The binder, a nanobody, covered a mostly helical surface of a bacterial MmcQ/YjbR family DNA-binding protein, where charged and polar side chains lay among aromatic and aliphatic ones. The effects on binding described here, like the structures, were computed and are not experimental results.

Target sequence: MNLAQLRNYFTTKAGSFEDFPFDETTMVIKIQNKMFALIALEKDPLEISLKCDPYLAESFRTQYKAVSAGYHLNKRHWNSIVLDGSIPNKVVLEMIDHSYQLVFDKLTKKNKAEIEKLIEE

Starting nanobody sequence: QVQLQESGGGTVQPGGSLKLSCSAAPEDFSSLRPAGWFRQAPGQEREFVAGIFLTIGAAYYADSVKGRFTISRDNAMNAVYLQMNSVKAEDTAVYYCAASERGGTVTGPGRYAYWGQGTQVTVSS

Co-folded model of the target and the binder:
Amino acid sequence: MNLAQLRNYFTTKAGSFEDFPFDETTMVIKIQNKMFALIALEKDPLEISLKCDPYLAESFRTQYKAVSAGYHLNKRHWNSIVLDGSIPNKVVLEMIDHSYQLVFDKLTKKNKAEIEKLIEE
Amino acid sequence: QVQLQESGGGTVQPGGSLKLSCSAAPEDFSSLRPAGWFRQAPGQEREFVAGIFLTIGAAYYADSVKGRFTISRDNAMNAVYLQMNSVKAEDTAVYYCAASERGGTVTGPGRYAYWGQGTQVTVSS
Repeated sequence: MNLAQLRNYFTTKAGSFEDFPFDETTMVIKIQNKMFALIALEKDPLEISLKCDPYLAESFRTQYKAVSAGYHLNKRHWNSIVLDGSIPNKVVLEMIDHSYQLVFDKLTKKNKAEIEKLIEE
Repeated sequence: QVQLQESGGGTVQPGGSLKLSCSAAPEDFSSLRPAGWFRQAPGQEREFVAGIFLTIGAAYYADSVKGRFTISRDNAMNAVYLQMNSVKAEDTAVYYCAASERGGTVTGPGRYAYWGQGTQVTVSS
């Protein structure tokens, strides 16, 4: 999975946008003012950090060599994933969706409603 | 094109248990990403009950059902389940299964492309 594929997938996450709050090489994906993904643009293969339920985070680290505790992030709630092809793309996409869901769940009722309006039905 | 069908609805006493099932055809759940259960009582808007990301197995629950209901998947049976324990009168509703091929949140009804016809759950003494 490459950067273009990741950026395209992030466009499907309602209310999401790119930001560079730390430096020029760490792309952060946010909803409202909360981050749910960080991409280390200088790494090859790409490395993405995602929020994760702590029990599921430990399970992924056991199951996949490419998954480790989030560097410079809360290690209990964040994983770093090396996108070296060892993890099926479908699994990576659902790890992204899981991170988005966790951050979305902590938004206010008002902000959730604003984002839900962006999801056409 | 996917058709979803709920089963397992019925009448249950307060404090009792009931298990709902959702099947998919002609495609099975392996082609789907989020799946969820919603419910609607008369005169009420449809509300989220439980959702699951089918590939990684991550589950989510409305606050009103946490600790009482469990969503699960069974790849062998090609089914998604809602185990309802310790049911209350306020759980009385039509329960809908929903799913989509596209990723997204599990809590919003707008993310789901496919919906079942619904199955009635009635909690009564």

Numbering ran sequentially along each chain, without an antibody scheme. At the start, CDR1 contacted target Y9, K90, E94 and D97, CDR2 lay along the helix carrying target E94 and H98, and CDR3 reached target Y100, Q101, F104 and I119. All substitutions were in the binder, and each mutant was built on and compared with the template, the best design up to that point.

Y112->H altered a CDR3 residue with no persistent target contact. The mutant ranked worse. Histidine made no lasting contact either, but the pose shifted: binder F53 gained hydrophobic contacts, while CDR1 lost its hold on target K90 and its salt bridge to target E94. The tyrosine may have supported the loops indirectly.

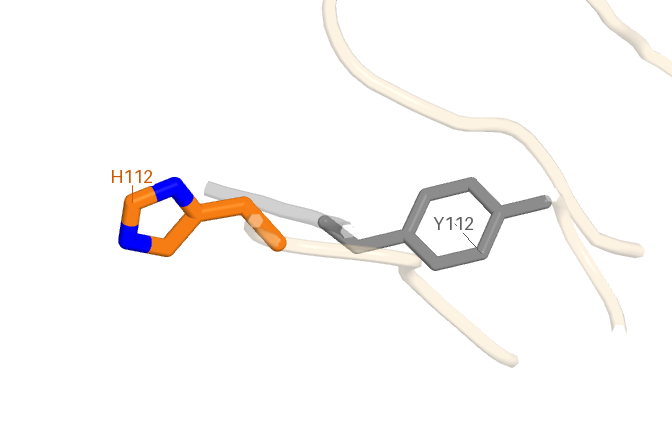
Y112->H, with no target residue near enough to draw; close-ups show old side chains in gray, new ones in orange and target residues in blue. Here and below, any dashes link polar atoms that lie close in one sampled model; only those that persist from model to model count as bonds in the text.

L54->I + I56->L changed CDR2, where L54 grazed target E94 and I56 lay against target F60, E94 and H98. Predicted affinity fell sharply. The new leucine touched target M95 instead of H98, and binder T55 lost contact with target K90 and V91, suggesting that the altered branching unsettled the loop.

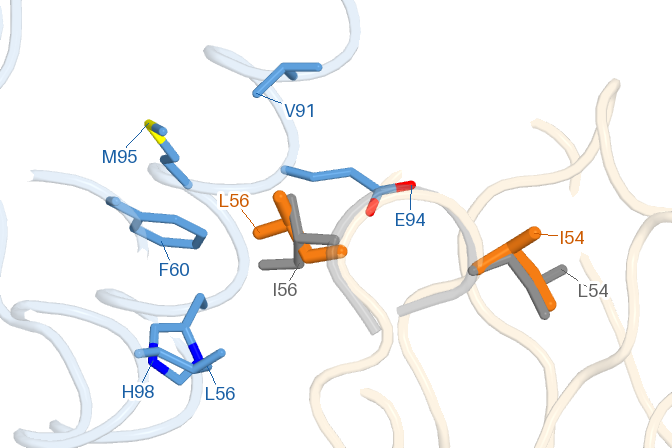
L54->I + I56->L near target F60, E94, M95 and H98.

I56->E + Y60->L replaced the same isoleucine and a CDR2 tyrosine that hydrogen-bonded to target H98 and touched Q101. This mutant scored far below the template. No reliable pose emerged. A carboxylate between target F60 and the acidic E94 would plausibly be unfavorable, although the substitutions were not separated.

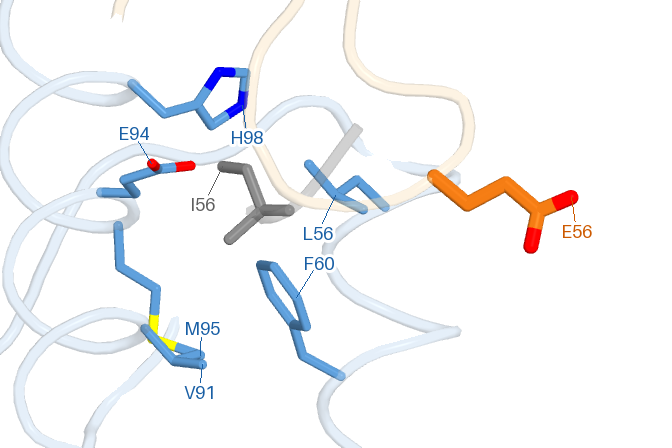
I56->E laid onto the template's pose, near target F60, E94 and H98.

I56->P + P109->A combined a change at that isoleucine, whose backbone hydrogen-bonded to target E94, with one at a CDR3 proline lacking stable contacts. The pair was predicted to impair binding severely. The pose was again uncertain. Proline has no amide hydrogen to donate and restricts the backbone, either of which could have disrupted CDR2.

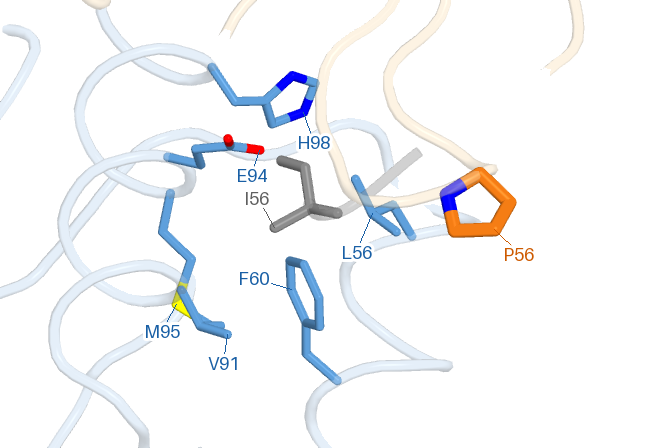
I56->P laid onto the template's pose, near target F60, E94 and H98.

L54->I was then made alone, at the residue that skimmed target E94. The ranking was essentially unchanged. The contact remained marginal, though binder T55 lost touch with target V91. This pointed to I56->L as the main liability in the earlier pair.

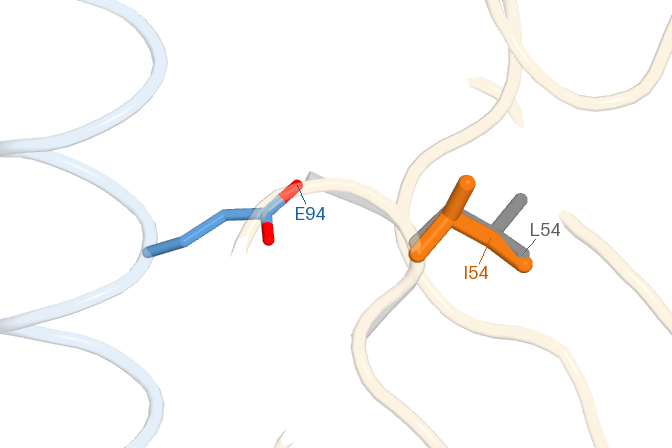
L54->I beside target E94.

A58->P replaced a CDR2 alanine resting against target H98. The mutant underperformed in silico. Proline kept that contact and added target L56, so the contacts did not explain the result; backbone strain was one possibility.

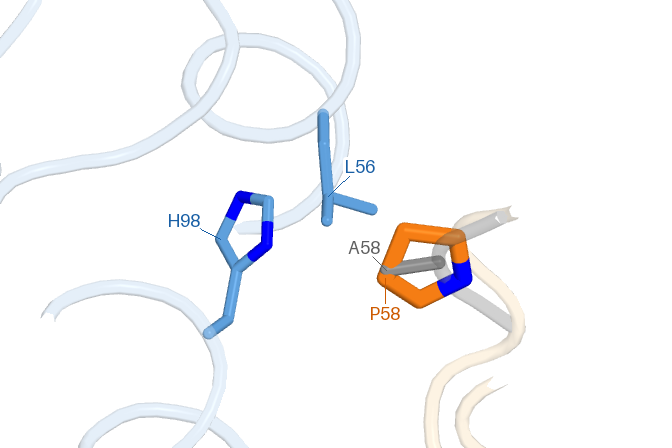
A58->P near target L56 and H98.

T105->I changed a CDR3 threonine lying against target Y100, Q101 and F104. Predicted affinity rose, and the mutant became the template. Isoleucine retained those neighbors and also reached target I119. Exchanging a hydroxyl for hydrocarbon probably suited this largely nonpolar patch.

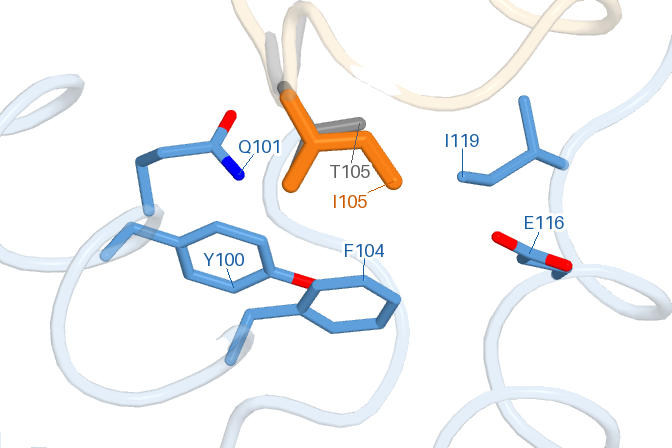
T105->I among target Y100, Q101, F104 and I119.

G104->I + G110->N added side chains to CDR3 glycines, the former loosely adjacent to target K13, D97 and Q101, the latter to target I119 and E121. The mutant scored level with the template and was not kept. I104 settled against target Y100, F104 and I119, while N110 remained peripheral. Other contacts formed nearby, but binder I105 lost packing with target Y100 and Q101, and binder R33 lost its salt bridge to target E94. Gains and losses apparently cancelled.

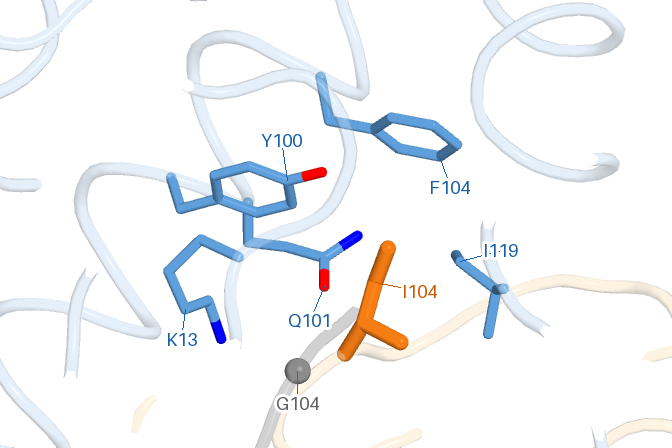
G104->I near target Y100, F104 and I119.

G108->L enlarged a CDR3 glycine that only brushed target E116. It outperformed the template in silico and was carried forward. Leucine lay against that glutamate, probably covering surface that glycine had left open, although binder I105 lost contact with target Q101.

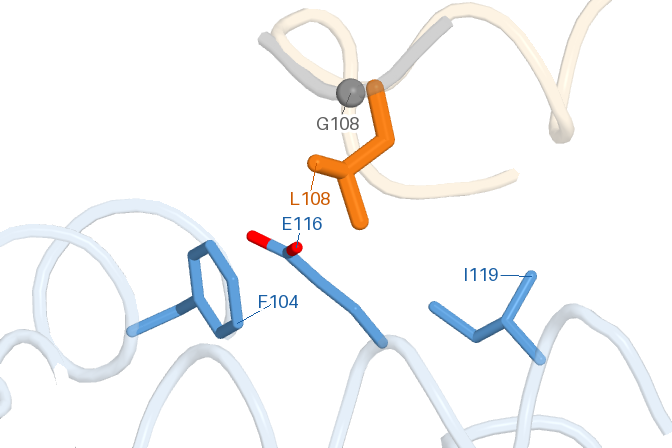
G108->L near target F104, E116 and I119.

F53->L + L108->I altered a CDR2 phenylalanine contacting target D97, H98 and Q101, together with the new leucine on target E116. The pair ranked better, and both were retained. L53 kept target D97 and H98 but released Q101, while I108 extended to target F104 and I119. Fuller coverage of the nonpolar patch was a likely contributor, but neither substitution was tested alone.

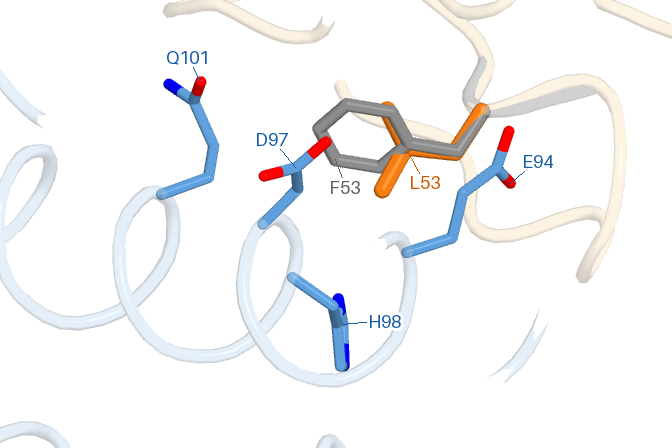
F53->L near target D97, H98 and Q101.

L53->Y + Y60->Q changed the leucine on target D97 and H98 and the tyrosine on target H98 and Q101. Predicted affinity fell. Y53 hydrogen-bonded to target Q101 and the D97 backbone, whereas Q60 touched Q101 but lost H98. The new bonds may not have repaid the cost of fitting a larger, more polar residue at position 53.

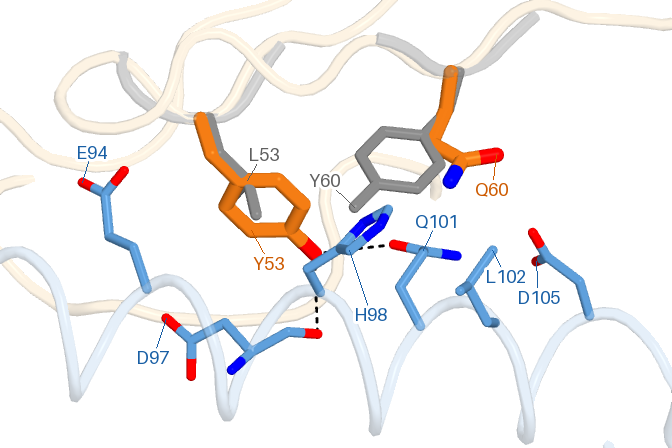
L53->Y + Y60->Q near target D97, H98 and Q101.

I105->R placed a charge where isoleucine met target Y100, F104 and I119. The mutant ranked far worse. Arginine stayed against the aromatic rings and formed a salt bridge with target E120, but both it and binder R111 lost target I119. As with threonine, a polar group seemed less suited to this site than hydrocarbon.

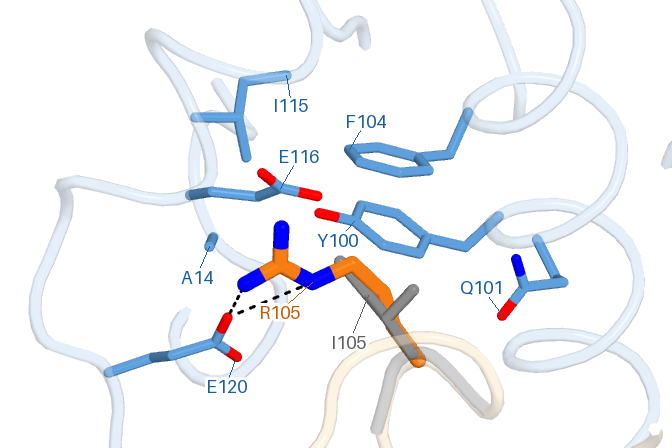
I105->R near target Y100, F104 and E120.

Y60->T shortened the tyrosine that hydrogen-bonded to target H98 and rested against H98 and Q101. Predicted affinity held steady, and the template stayed. Threonine only grazed target Q101 and D105, while binder G104 and T107 gained hydrogen bonds to target D97 and Q101, respectively. The tyrosine's contacts therefore appeared replaceable.

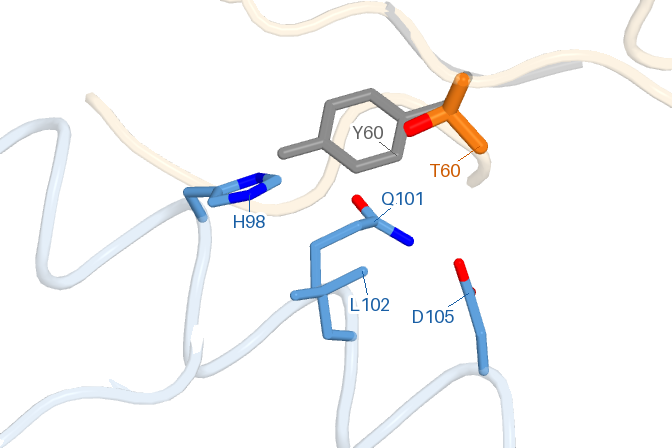
Y60->T near target H98, Q101 and D105.

L53->Y alone replaced the leucine contacting target D97 and H98. It scored below the template. Tyrosine lay against target E94 and D97, lost H98 and made none of the hydrogen bonds seen in the double mutant. Leucine probably fitted this space better than the bulkier phenol.

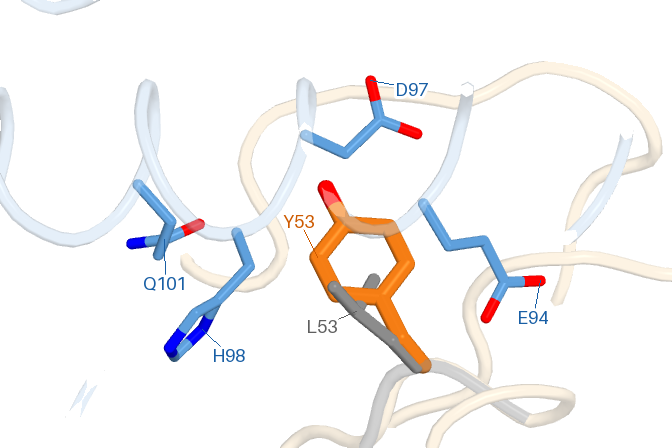
L53->Y near target E94, D97 and H98.

T107->N + R111->Q changed a CDR3 threonine loosely facing target Q101, F104 and D105, and an arginine lying on target I119. The pair was predicted to improve binding and became the template. N107 hydrogen-bonded to target Q101 and D105, and Q111 kept the I119 contact. The backbones of binder G103 and G110 also gained hydrogen bonds to target K13 and E120, respectively. This wider polar network probably helped, though the credit could not be divided.

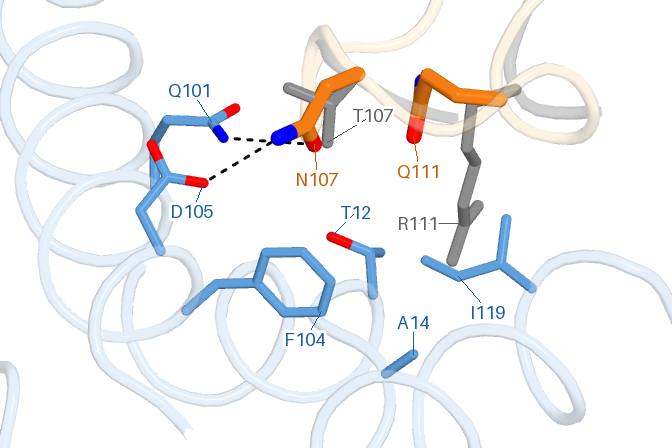
T107->N + R111->Q near target Q101, D105 and I119.

L32->K altered a CDR1 leucine in marginal contact with target K90. The mutant ranked about the same and was not adopted. Lysine remained equally peripheral, probably too distant for the like charges to matter.

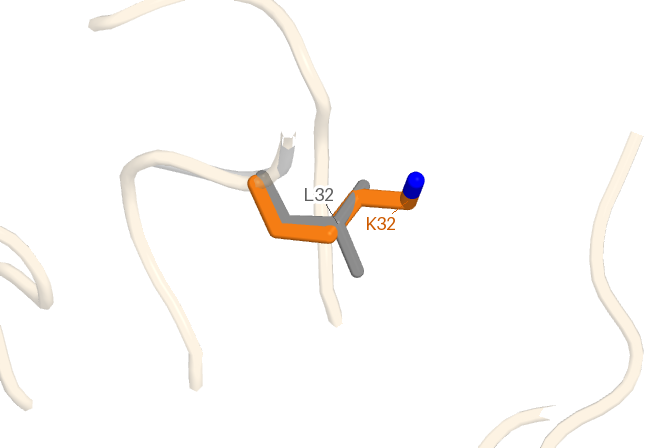
L32->K, with no target residue near enough to draw.

L32->M replaced the same leucine at the fringe of target K90. Predicted affinity was unchanged, and leucine was kept. Methionine made no persistent contact, consistent with a position that contributed little to the interface.

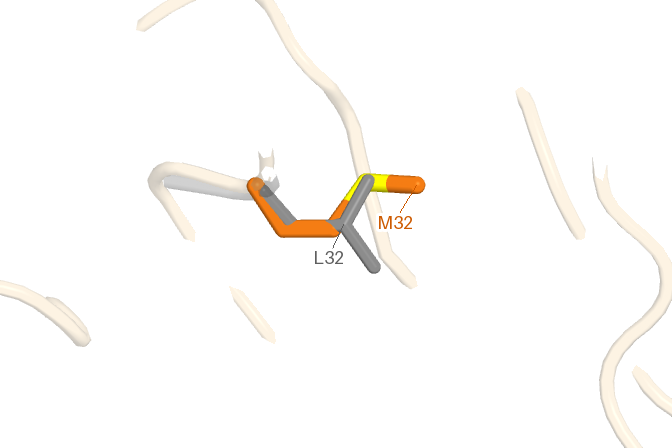
L32->M, with no target residue near enough to draw.

The best design overall carried F53->L + T105->I + T107->N + G108->I + R111->Q. It ranked far better than the starting nanobody, and its interface was predicted with confidence.

Final nanobody sequence: QVQLQESGGGTVQPGGSLKLSCSAAPEDFSSLRPAGWFRQAPGQEREFVAGILLTIGAAYYADSVKGRFTISRDNAMNAVYLQMNSVKAEDTAVYYCAASERGGIVNIPGQYAYWGQGTQVTVSS

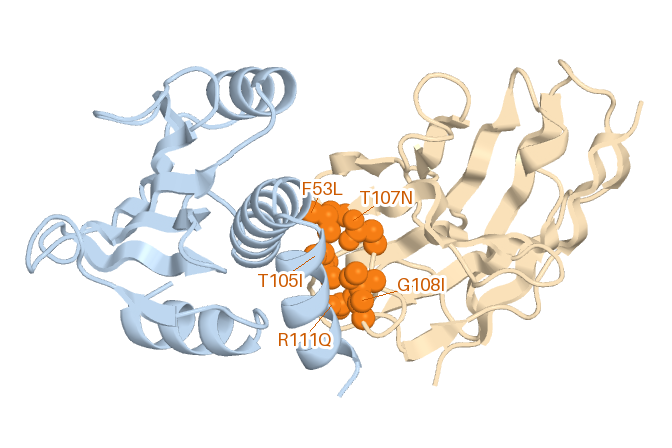
The final complex, with the target in pale blue, the binder in pale orange and side chains that differ from the start as orange spheres.

Taken together, the predictions favored keeping the contacts along the target's central helix. Binder R33 formed salt bridges with target E94 and D97, T55 and the I56 backbone hydrogen-bonded to target E94, and the I56 side chain lay against target F60, V91 and H98. They also favored branched hydrophobic residues at binder positions 105 and 108, covering target Y100, F104, E116 and I119. At the polar border, the preferred design paired an amide at binder position 107, bonded to target Q101 and D105, with a neutral glutamine at 111.

In the binder, the predictions argued against tyrosine in place of leucine at 53, proline at 58, arginine at 105 and histidine at 112. Every mutant that replaced I56 ranked far worse, although each carried a second substitution. Positions 32, 54 and 60 tolerated some change without benefit. An added salt bridge or hydrogen bond did not ensure higher predicted affinity, particularly where existing packing was lost.